The target is the ChrB protein from a mine drainage metagenome, possibly a single domain of it: MTWVTERRPHVDRCASAWFIRRFVDGKAVFRFIERGETIPRGSIPYDLPSAALGHHGRLVTFDALLAKYPRKDGGLSRMADLVRDIDLGIFRLPESHGLDHILYGLLLAEADDREILRQTHPIFEGLYRYLGGEGET

The starting binder is a 119-residue nanobody: EVQLVESGGGLVQPGGSLRLSCAASGRTIDEFNMGWFRQAPGQEREFVALIVRRDGYTDYSDSAKGRFTISRDNAKNTVYLQMNSLKPEDTGVYFCAAKETSYPGRRYWGQGTQVTVSS

Computed backbone of the complex, before any changes:
Amino acid sequence: MTWVTERRPHVDRCASAWFIRRFVDGKAVFRFIERGETIPRGSIPYDLPSAALGHHGRLVTFDALLAKYPRKDGGLSRMADLVRDIDLGIFRLPESHGLDHILYGLLLAEADDREILRQTHPIFEGLYRYLGGEGET
Amino acid sequence: EVQLVESGGGLVQPGGSLRLSCAASGRTIDEFNMGWFRQAPGQEREFVALIVRRDGYTDYSDSAKGRFTISRDNAKNTVYLQMNSLKPEDTGVYFCAAKETSYPGRRYWGQGTQVTVSS
């Protein structure tokens, strides 16, 4: 399936893409659009103004994905806490500043958003395993 | 780039109230998740309050709940922190923060305003 989101992904959209590829759609293809562009037909939008998979209150797009594709996995719950901590600007968790800075630095260094997703996937996989993730692979 | 300037700090007795202001310039506050943090001497800066950009949802640290209220006035490009029932433990420098919700996702800080709660 083709998944579509706003260009220049940071913590929430990168974590969301990792989860999609890891647990939802192993053949996921990602496309990036400007805000307000027409969503490509046959694609699944996330973290866009019209997307069902998006922010609500204190919940981020990663939370919406976990609600739609539920799994009993404490590592995913802890990942969601971290994504919210960074994306909402709370910064109470020990990993938050480091991850925020790394992802921001990658965006500054790399203009191709598909490459950003490729580079961040192993970061989130490593973090998931550190947080006690129980997913196979 | 956005500039943030805090004001409204001062010396207050326990049980008193203060209202902090954070005036933004260069960009509008509706582009950001806005928050307040505080730092006591020798301590790390800690979260106090958040107001979310999109729907104005608010959240608070455990120590601030029920006593502090974050709000915003988009017309004045200003965020407020109403602090009631102040305690000596609330003493510190209070910083306004702005977190971009889109690229590049940068976080900006004000210079801080001193709040001292003492008899």

Residues are numbered sequentially along each chain, not by an antibody scheme. All structures and binding outcomes are computational predictions, not measurements.

The site centers on target residues Ile86 to Arg92, where a helix runs into a loop. The nanobody's framework and CDR2 cover the hydrophobic Leu88 and Ile90 of this stretch, and CDR2 also reaches target Gly57 and Arg58. CDR3 meets target Arg8 and the helical residues His97, Asp100, Tyr104 and Leu107. Each variant is compared with the baseline, the best design up to that point.

The first variant, D59S, replaces a CDR2 aspartate that forms a salt bridge with target Arg58. The mutation is predicted to be unfavorable for binding. The variant cannot be placed reliably on the target, so its contacts are unknown, but a neutral serine presumably cannot replace the charge pairing.

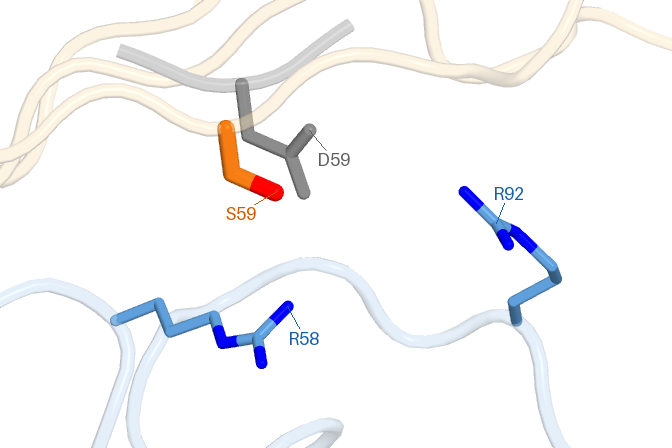
D59S is shown near target Arg58 and Arg92, with the old side chain gray, the new one orange and target residues blue. In every panel, a dashed line is a polar contact in that particular model; a bond that most other predictions lack is treated as absent in the text.

L50V shortens a CDR2 leucine that rests against target Leu88 and Ile90. The variant's predicted affinity rises above the baseline. Val50 touches only Ile90, while binder Val52 takes over the Leu88 contact, binder Arg54 meets target His55, and binder Asp59 pairs with target Arg92. The smaller side chain may let CDR2 settle closer. L50V is carried forward.

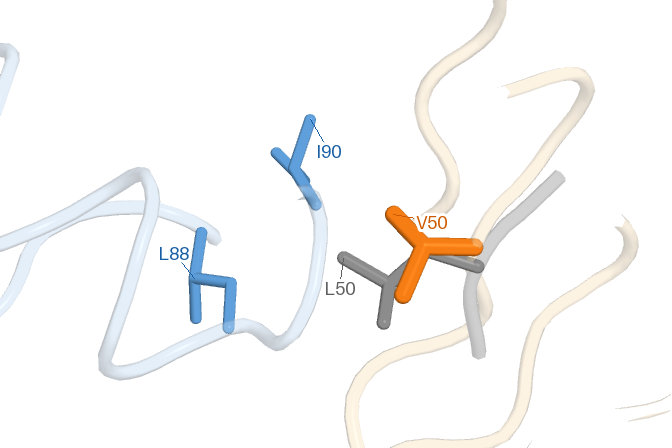
L50V is shown with target Leu88 and Ile90.

R54D and P104Y alter a CDR2 arginine lying against target His55 and a CDR3 proline touching target Tyr104. With both in place, the baseline is expected to be far outperformed. Asp54 hydrogen-bonds to His55. The new tyrosine hydrogen-bonds to target Arg8 and contacts target Arg8, Tyr104 and Leu107, while binder Tyr103 gains a backbone hydrogen bond with target Arg13. The ring probably fills space that proline leaves open, and an acid may suit this arginine-rich site, but the two effects are not separated. Both mutations join the baseline.

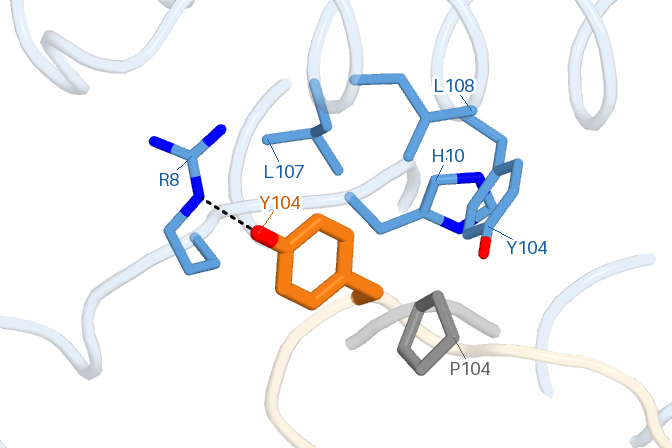
P104Y is shown with target Arg8, His10, Tyr104 and Leu107.

D54N and K99N replace two charged residues with asparagine. Binder Asp54 bonds to target His55, while Lys99 in CDR3 runs along target Ile86, Asp87, Gly89 and Phe91 and forms a salt bridge with Asp100. In the prediction, this binder underperforms the baseline by a wide margin. Asn54 only grazes His55, Asn99 retains only Gly89, and CDR3 loses its hydrogen bonds to target Arg8 and His97. Losing the lysine's reach and charge is a plausible cause, though position 54 may contribute.

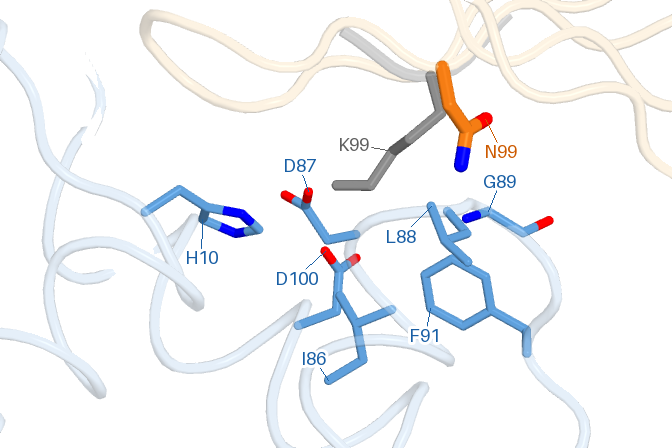
K99N is shown with target Ile86, Asp87, Gly89, Phe91 and Asp100.

Y104R and R107Q change the CDR3 tyrosine spanning target Arg8, Tyr104 and Leu107, and an arginine that contacts target Phe91 and hydrogen-bonds to His97. Carrying both, the modelled complex appears much less stable than the baseline. Arg104 touches only target Tyr104, and Gln107 keeps Phe91 without the His97 bond. A positive charge is probably a poor substitute for a ring beside target Arg8, although either mutation could account for the loss.

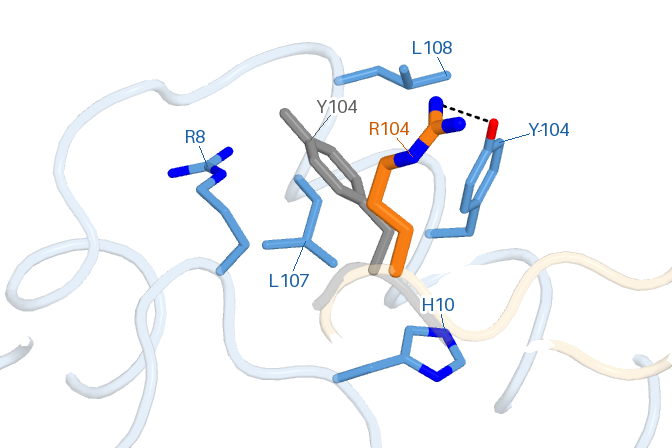
Y104R is shown with target Arg8, Tyr104 and Leu107.

V50L with R107Q restores leucine where valine touches target Ile90, and again replaces the arginine at target Phe91 and His97. Introducing the pair is predicted to lower binding sharply. Leu50 takes target Leu88 back from binder Val52, Gln107 lacks the His97 bond, and binder Lys99 loses target Ile86 and Phe91. The drop exceeds the earlier gain from L50V, which suggests that glutamine has a cost of its own.

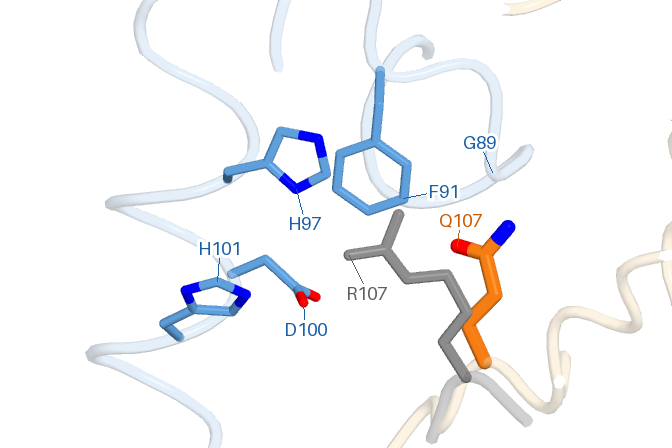
R107Q is shown with target Phe91, His97, Asp100 and His101.

R107K exchanges the same arginine, at target Phe91 and His97, for another positive residue. The mutation is computed to be about neutral for binding. Lys107 keeps both contacts and adds a hydrogen bond to target His101 and a salt bridge with target Asp100. These extra contacts bring no evident gain, perhaps because polar groups must shed water to form them. The baseline keeps Arg107.

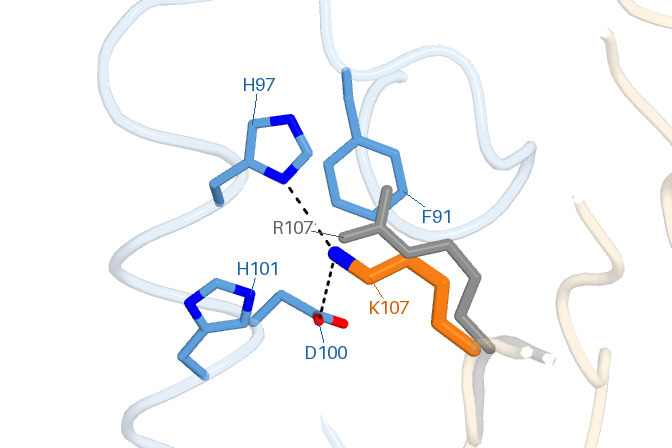
R107K is shown with target Phe91, His97, Asp100 and His101.

Y104P and R107Q remove the ring that spans target Arg8, Tyr104 and Leu107, along with the arginine bonded to target His97. The variant's predicted affinity sinks far below the baseline. Pro104 reaches only target Tyr104, and binder Tyr103 loses its backbone bond with target Arg13. Gln107 finds a hydrogen bond to the backbone of target Gly89, which apparently does not make up for the lost CDR3 contacts.

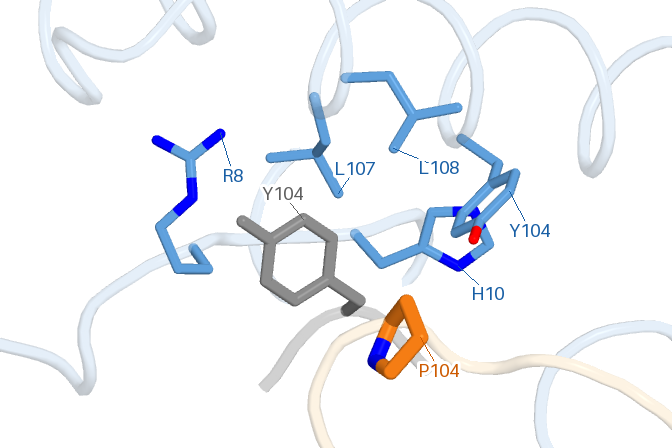
Y104P is shown with target Arg8, His10, Tyr104 and Leu107.

D54G and K99S shorten the binder residues that pair with target His55 and Asp100, respectively. If both are made, the baseline is expected to remain much the better binder. Gly54 has no consistent contact, Ser99 only brushes target Gly89, and binder Tyr104 disengages from target Arg8. As with the asparagine pair, the losses spread along CDR3, suggesting that Lys99 helps seat the loop, although it is not changed in isolation.

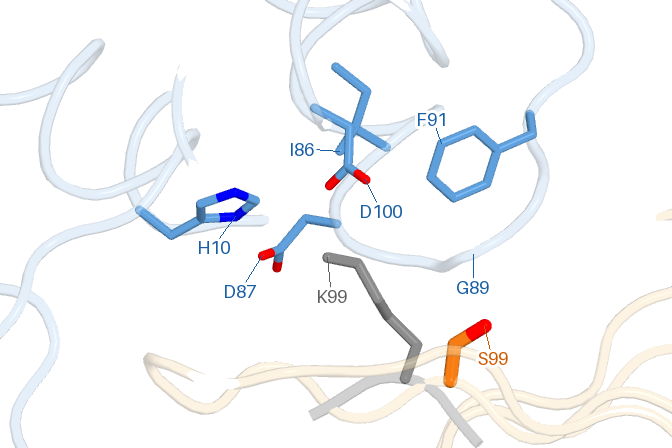
K99S is shown with target Ile86, Asp87, Gly89, Phe91 and Asp100.

N33S alters a CDR1 asparagine that hydrogen-bonds to the backbone of target Asp87 and leans on Leu88. The binder with N33S is predicted to underperform the baseline. Ser33 loses the bond and scarcely reaches Leu88, probably because its hydroxyl cannot extend as far as the amide.

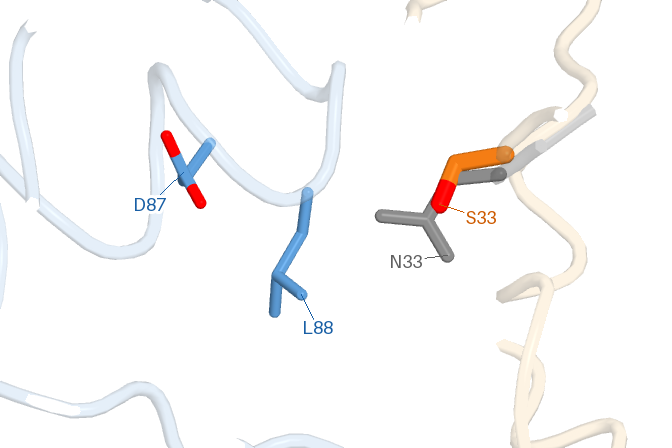
N33S is shown with target Asp87 and Leu88.

Y57W and R107K enlarge a CDR2 ring lying against target Arg58 and replace the arginine at target Phe91 and His97. Carrying both, the modelled complex appears more stable than the baseline. Trp57 stays on Arg58, Lys107 here contacts only Phe91, and framework Phe37 gains contacts with target Ile90 and Phe91. Since R107K alone is about neutral, the gain likely involves tryptophan, whose broader ring may cover the arginine better. Both mutations are carried forward.

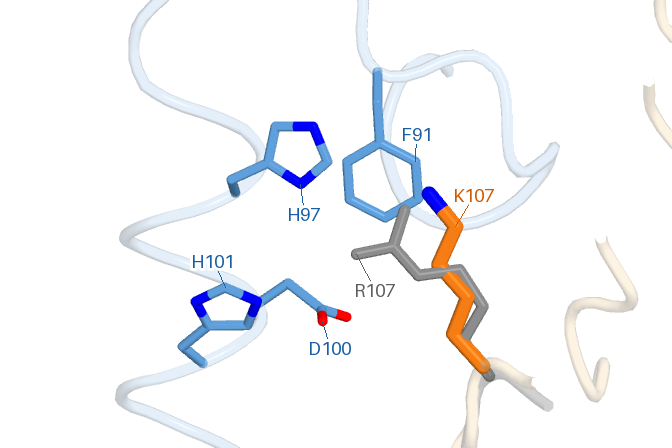
R107K is shown in this variant with target Phe91, His97, Asp100 and His101.

Y103R and R106Y both fall in CDR3. Tyr103 lies against target Arg7 and Arg8 and makes backbone hydrogen bonds with Glu6 and Arg13, while binder Arg106 touches target Tyr104. Introducing the pair is expected to lower binding greatly. Arg103 forms a salt bridge with Glu6 but sits near target Arg13 and Arg35, where repulsion is likely. Tyr106 moves to target Gly89, and framework Phe37 loses its hydrophobic contacts, suggesting a shifted fit.

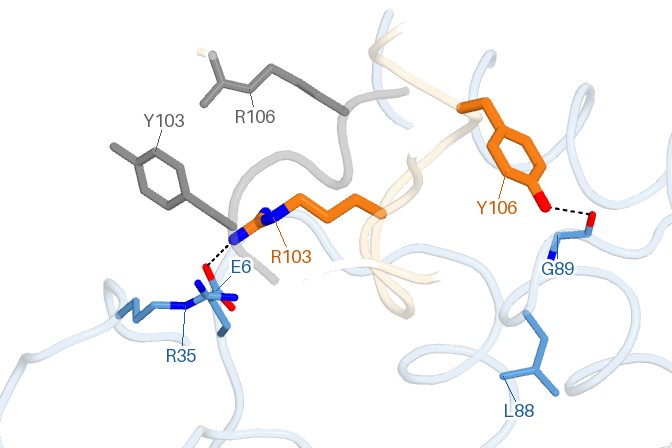
Y103R and R106Y are shown with target Glu6, Arg35, Leu88 and Gly89, with the old binder superimposed on the new pose.

D54R and Y104P restore two starting residues. In this baseline Asp54 only skims target His55 and Gly57, whereas binder Tyr104 still engages target Arg8, Tyr104 and Leu107. The pair is predicted to be strongly unfavorable for binding. Arg54 rests on His55, Pro104 keeps only target Tyr104, and binder Tyr103 loses both backbone bonds. The contacts point toward the tyrosine as the larger factor, but the pairing leaves this unproven.

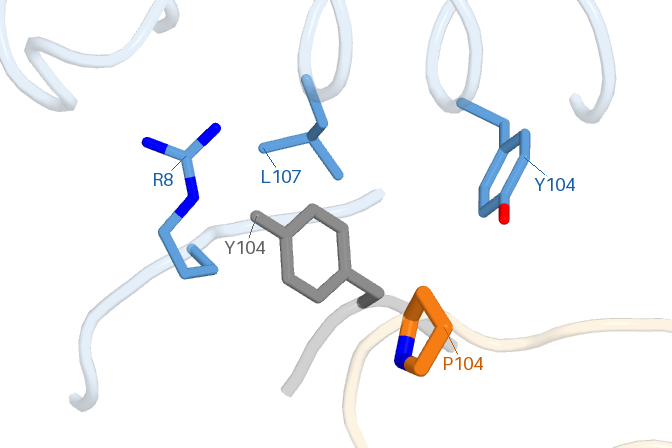
Y104P is shown with target Arg8, Tyr104 and Leu107.

V50M lengthens the CDR2 side chain that touches target Ile90. The variant's computed affinity falls below the baseline. Met50 contacts both target Leu88 and Ile90, as leucine does, and likewise fares worse than valine. Extra bulk here may hold the surrounding binder surface away from its best fit.

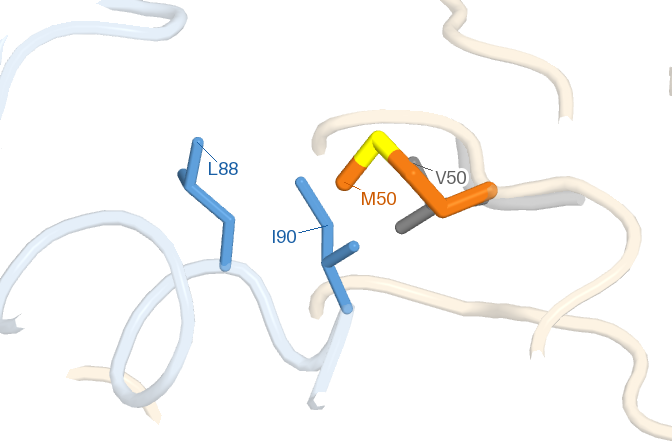
V50M is shown with target Leu88 and Ile90.

V50Y and Y103Q change the valine on target Ile90 and the tyrosine that engages target Glu6, Arg7, Arg8 and Arg13. With these mutations, the baseline is predicted to be the better binder by far. Tyr50 hydrogen-bonds to the backbone of target Leu88, but binder Asn33 loses its hold on Asp87 and Leu88, and Gln103 makes only marginal contact with Arg13. Crowding at position 50 and the missing ring at 103 may both contribute.

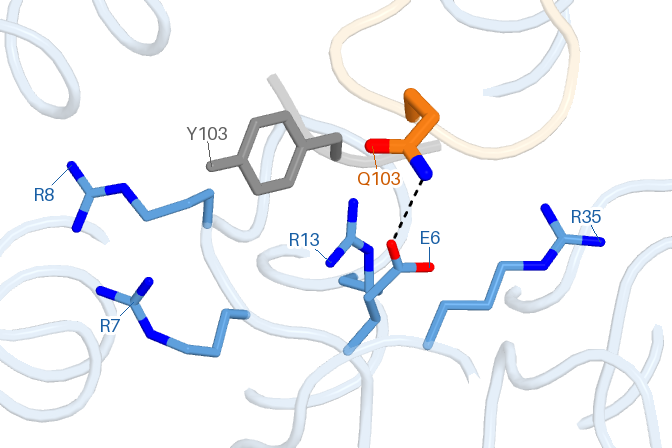
Y103Q is shown with target Glu6, Arg7, Arg8, Arg13 and Arg35.

W57R and R106W replace the tryptophan on target Arg58 and the arginine on target Tyr104. This binder is predicted to underperform the baseline severely. No reliable bound arrangement emerges, so contacts cannot explain the result. Repulsion between binder Arg57 and target Arg58 is one possibility.

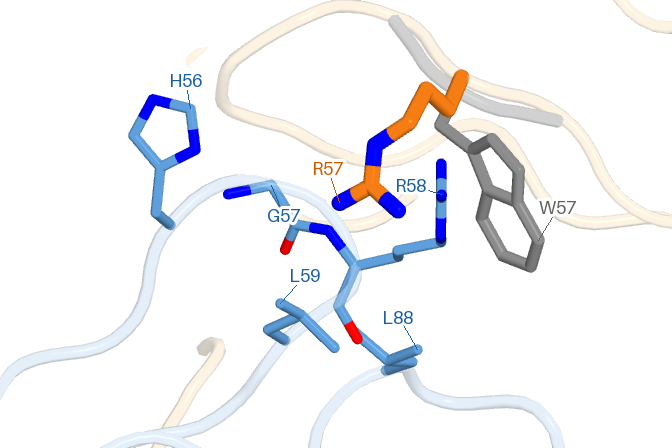
W57R is shown with target His56, Gly57, Arg58 and Leu88, with the variant superimposed on the earlier design's pose.

The best design overall carries L50V, R54D, Y57W, P104Y and R107K. It is predicted to bind far better than the starting nanobody, with a confidently modelled interface. Its sequence is: EVQLVESGGGLVQPGGSLRLSCAASGRTIDEFNMGWFRQAPGQEREFVAVIVRDDGWTDYSDSAKGRFTISRDNAKNTVYLQMNSLKPEDTGVYFCAAKETSYYGRKYWGQGTQVTVSS

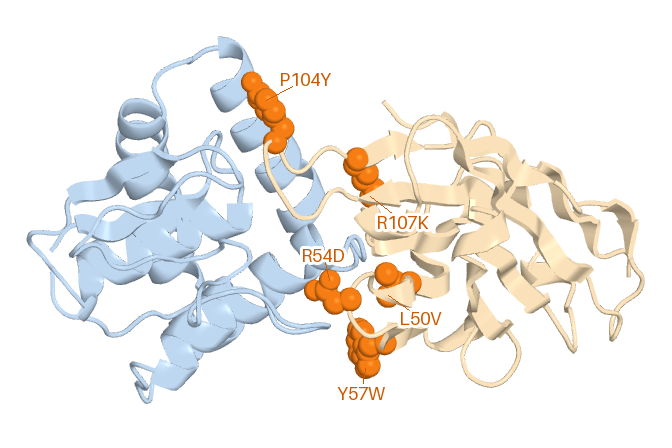
The final complex is shown with the target pale blue, the binder pale orange and the side chains that differ from the start as orange spheres.

Against this target, the predictions favor aromatic binder residues beside the target's arginines: Tyr103 on Arg7 and Arg8, Tyr104 between Arg8 and the helical surface, and Trp57 on Arg58. They also favor complementary charges, with binder Lys99 reaching target Asp100 and binder Asp59 pairing with target Arg92. Over the hydrophobic stretch around target Ile90, they prefer a compact valine at binder position 50, alongside framework Phe37 and Phe47, with Asn33 bonding to the target backbone. Binder position 107 accepts arginine or lysine, while aspartate at 54 is supported only in combination with other changes.

The predictions disfavor bulkier residues at position 50 and serine at 33 or 59. On the evidence of paired mutations, they also disfavor short side chains at 99, proline at 104, glutamine at 107, and arginine in place of the rings that face the target's own arginines.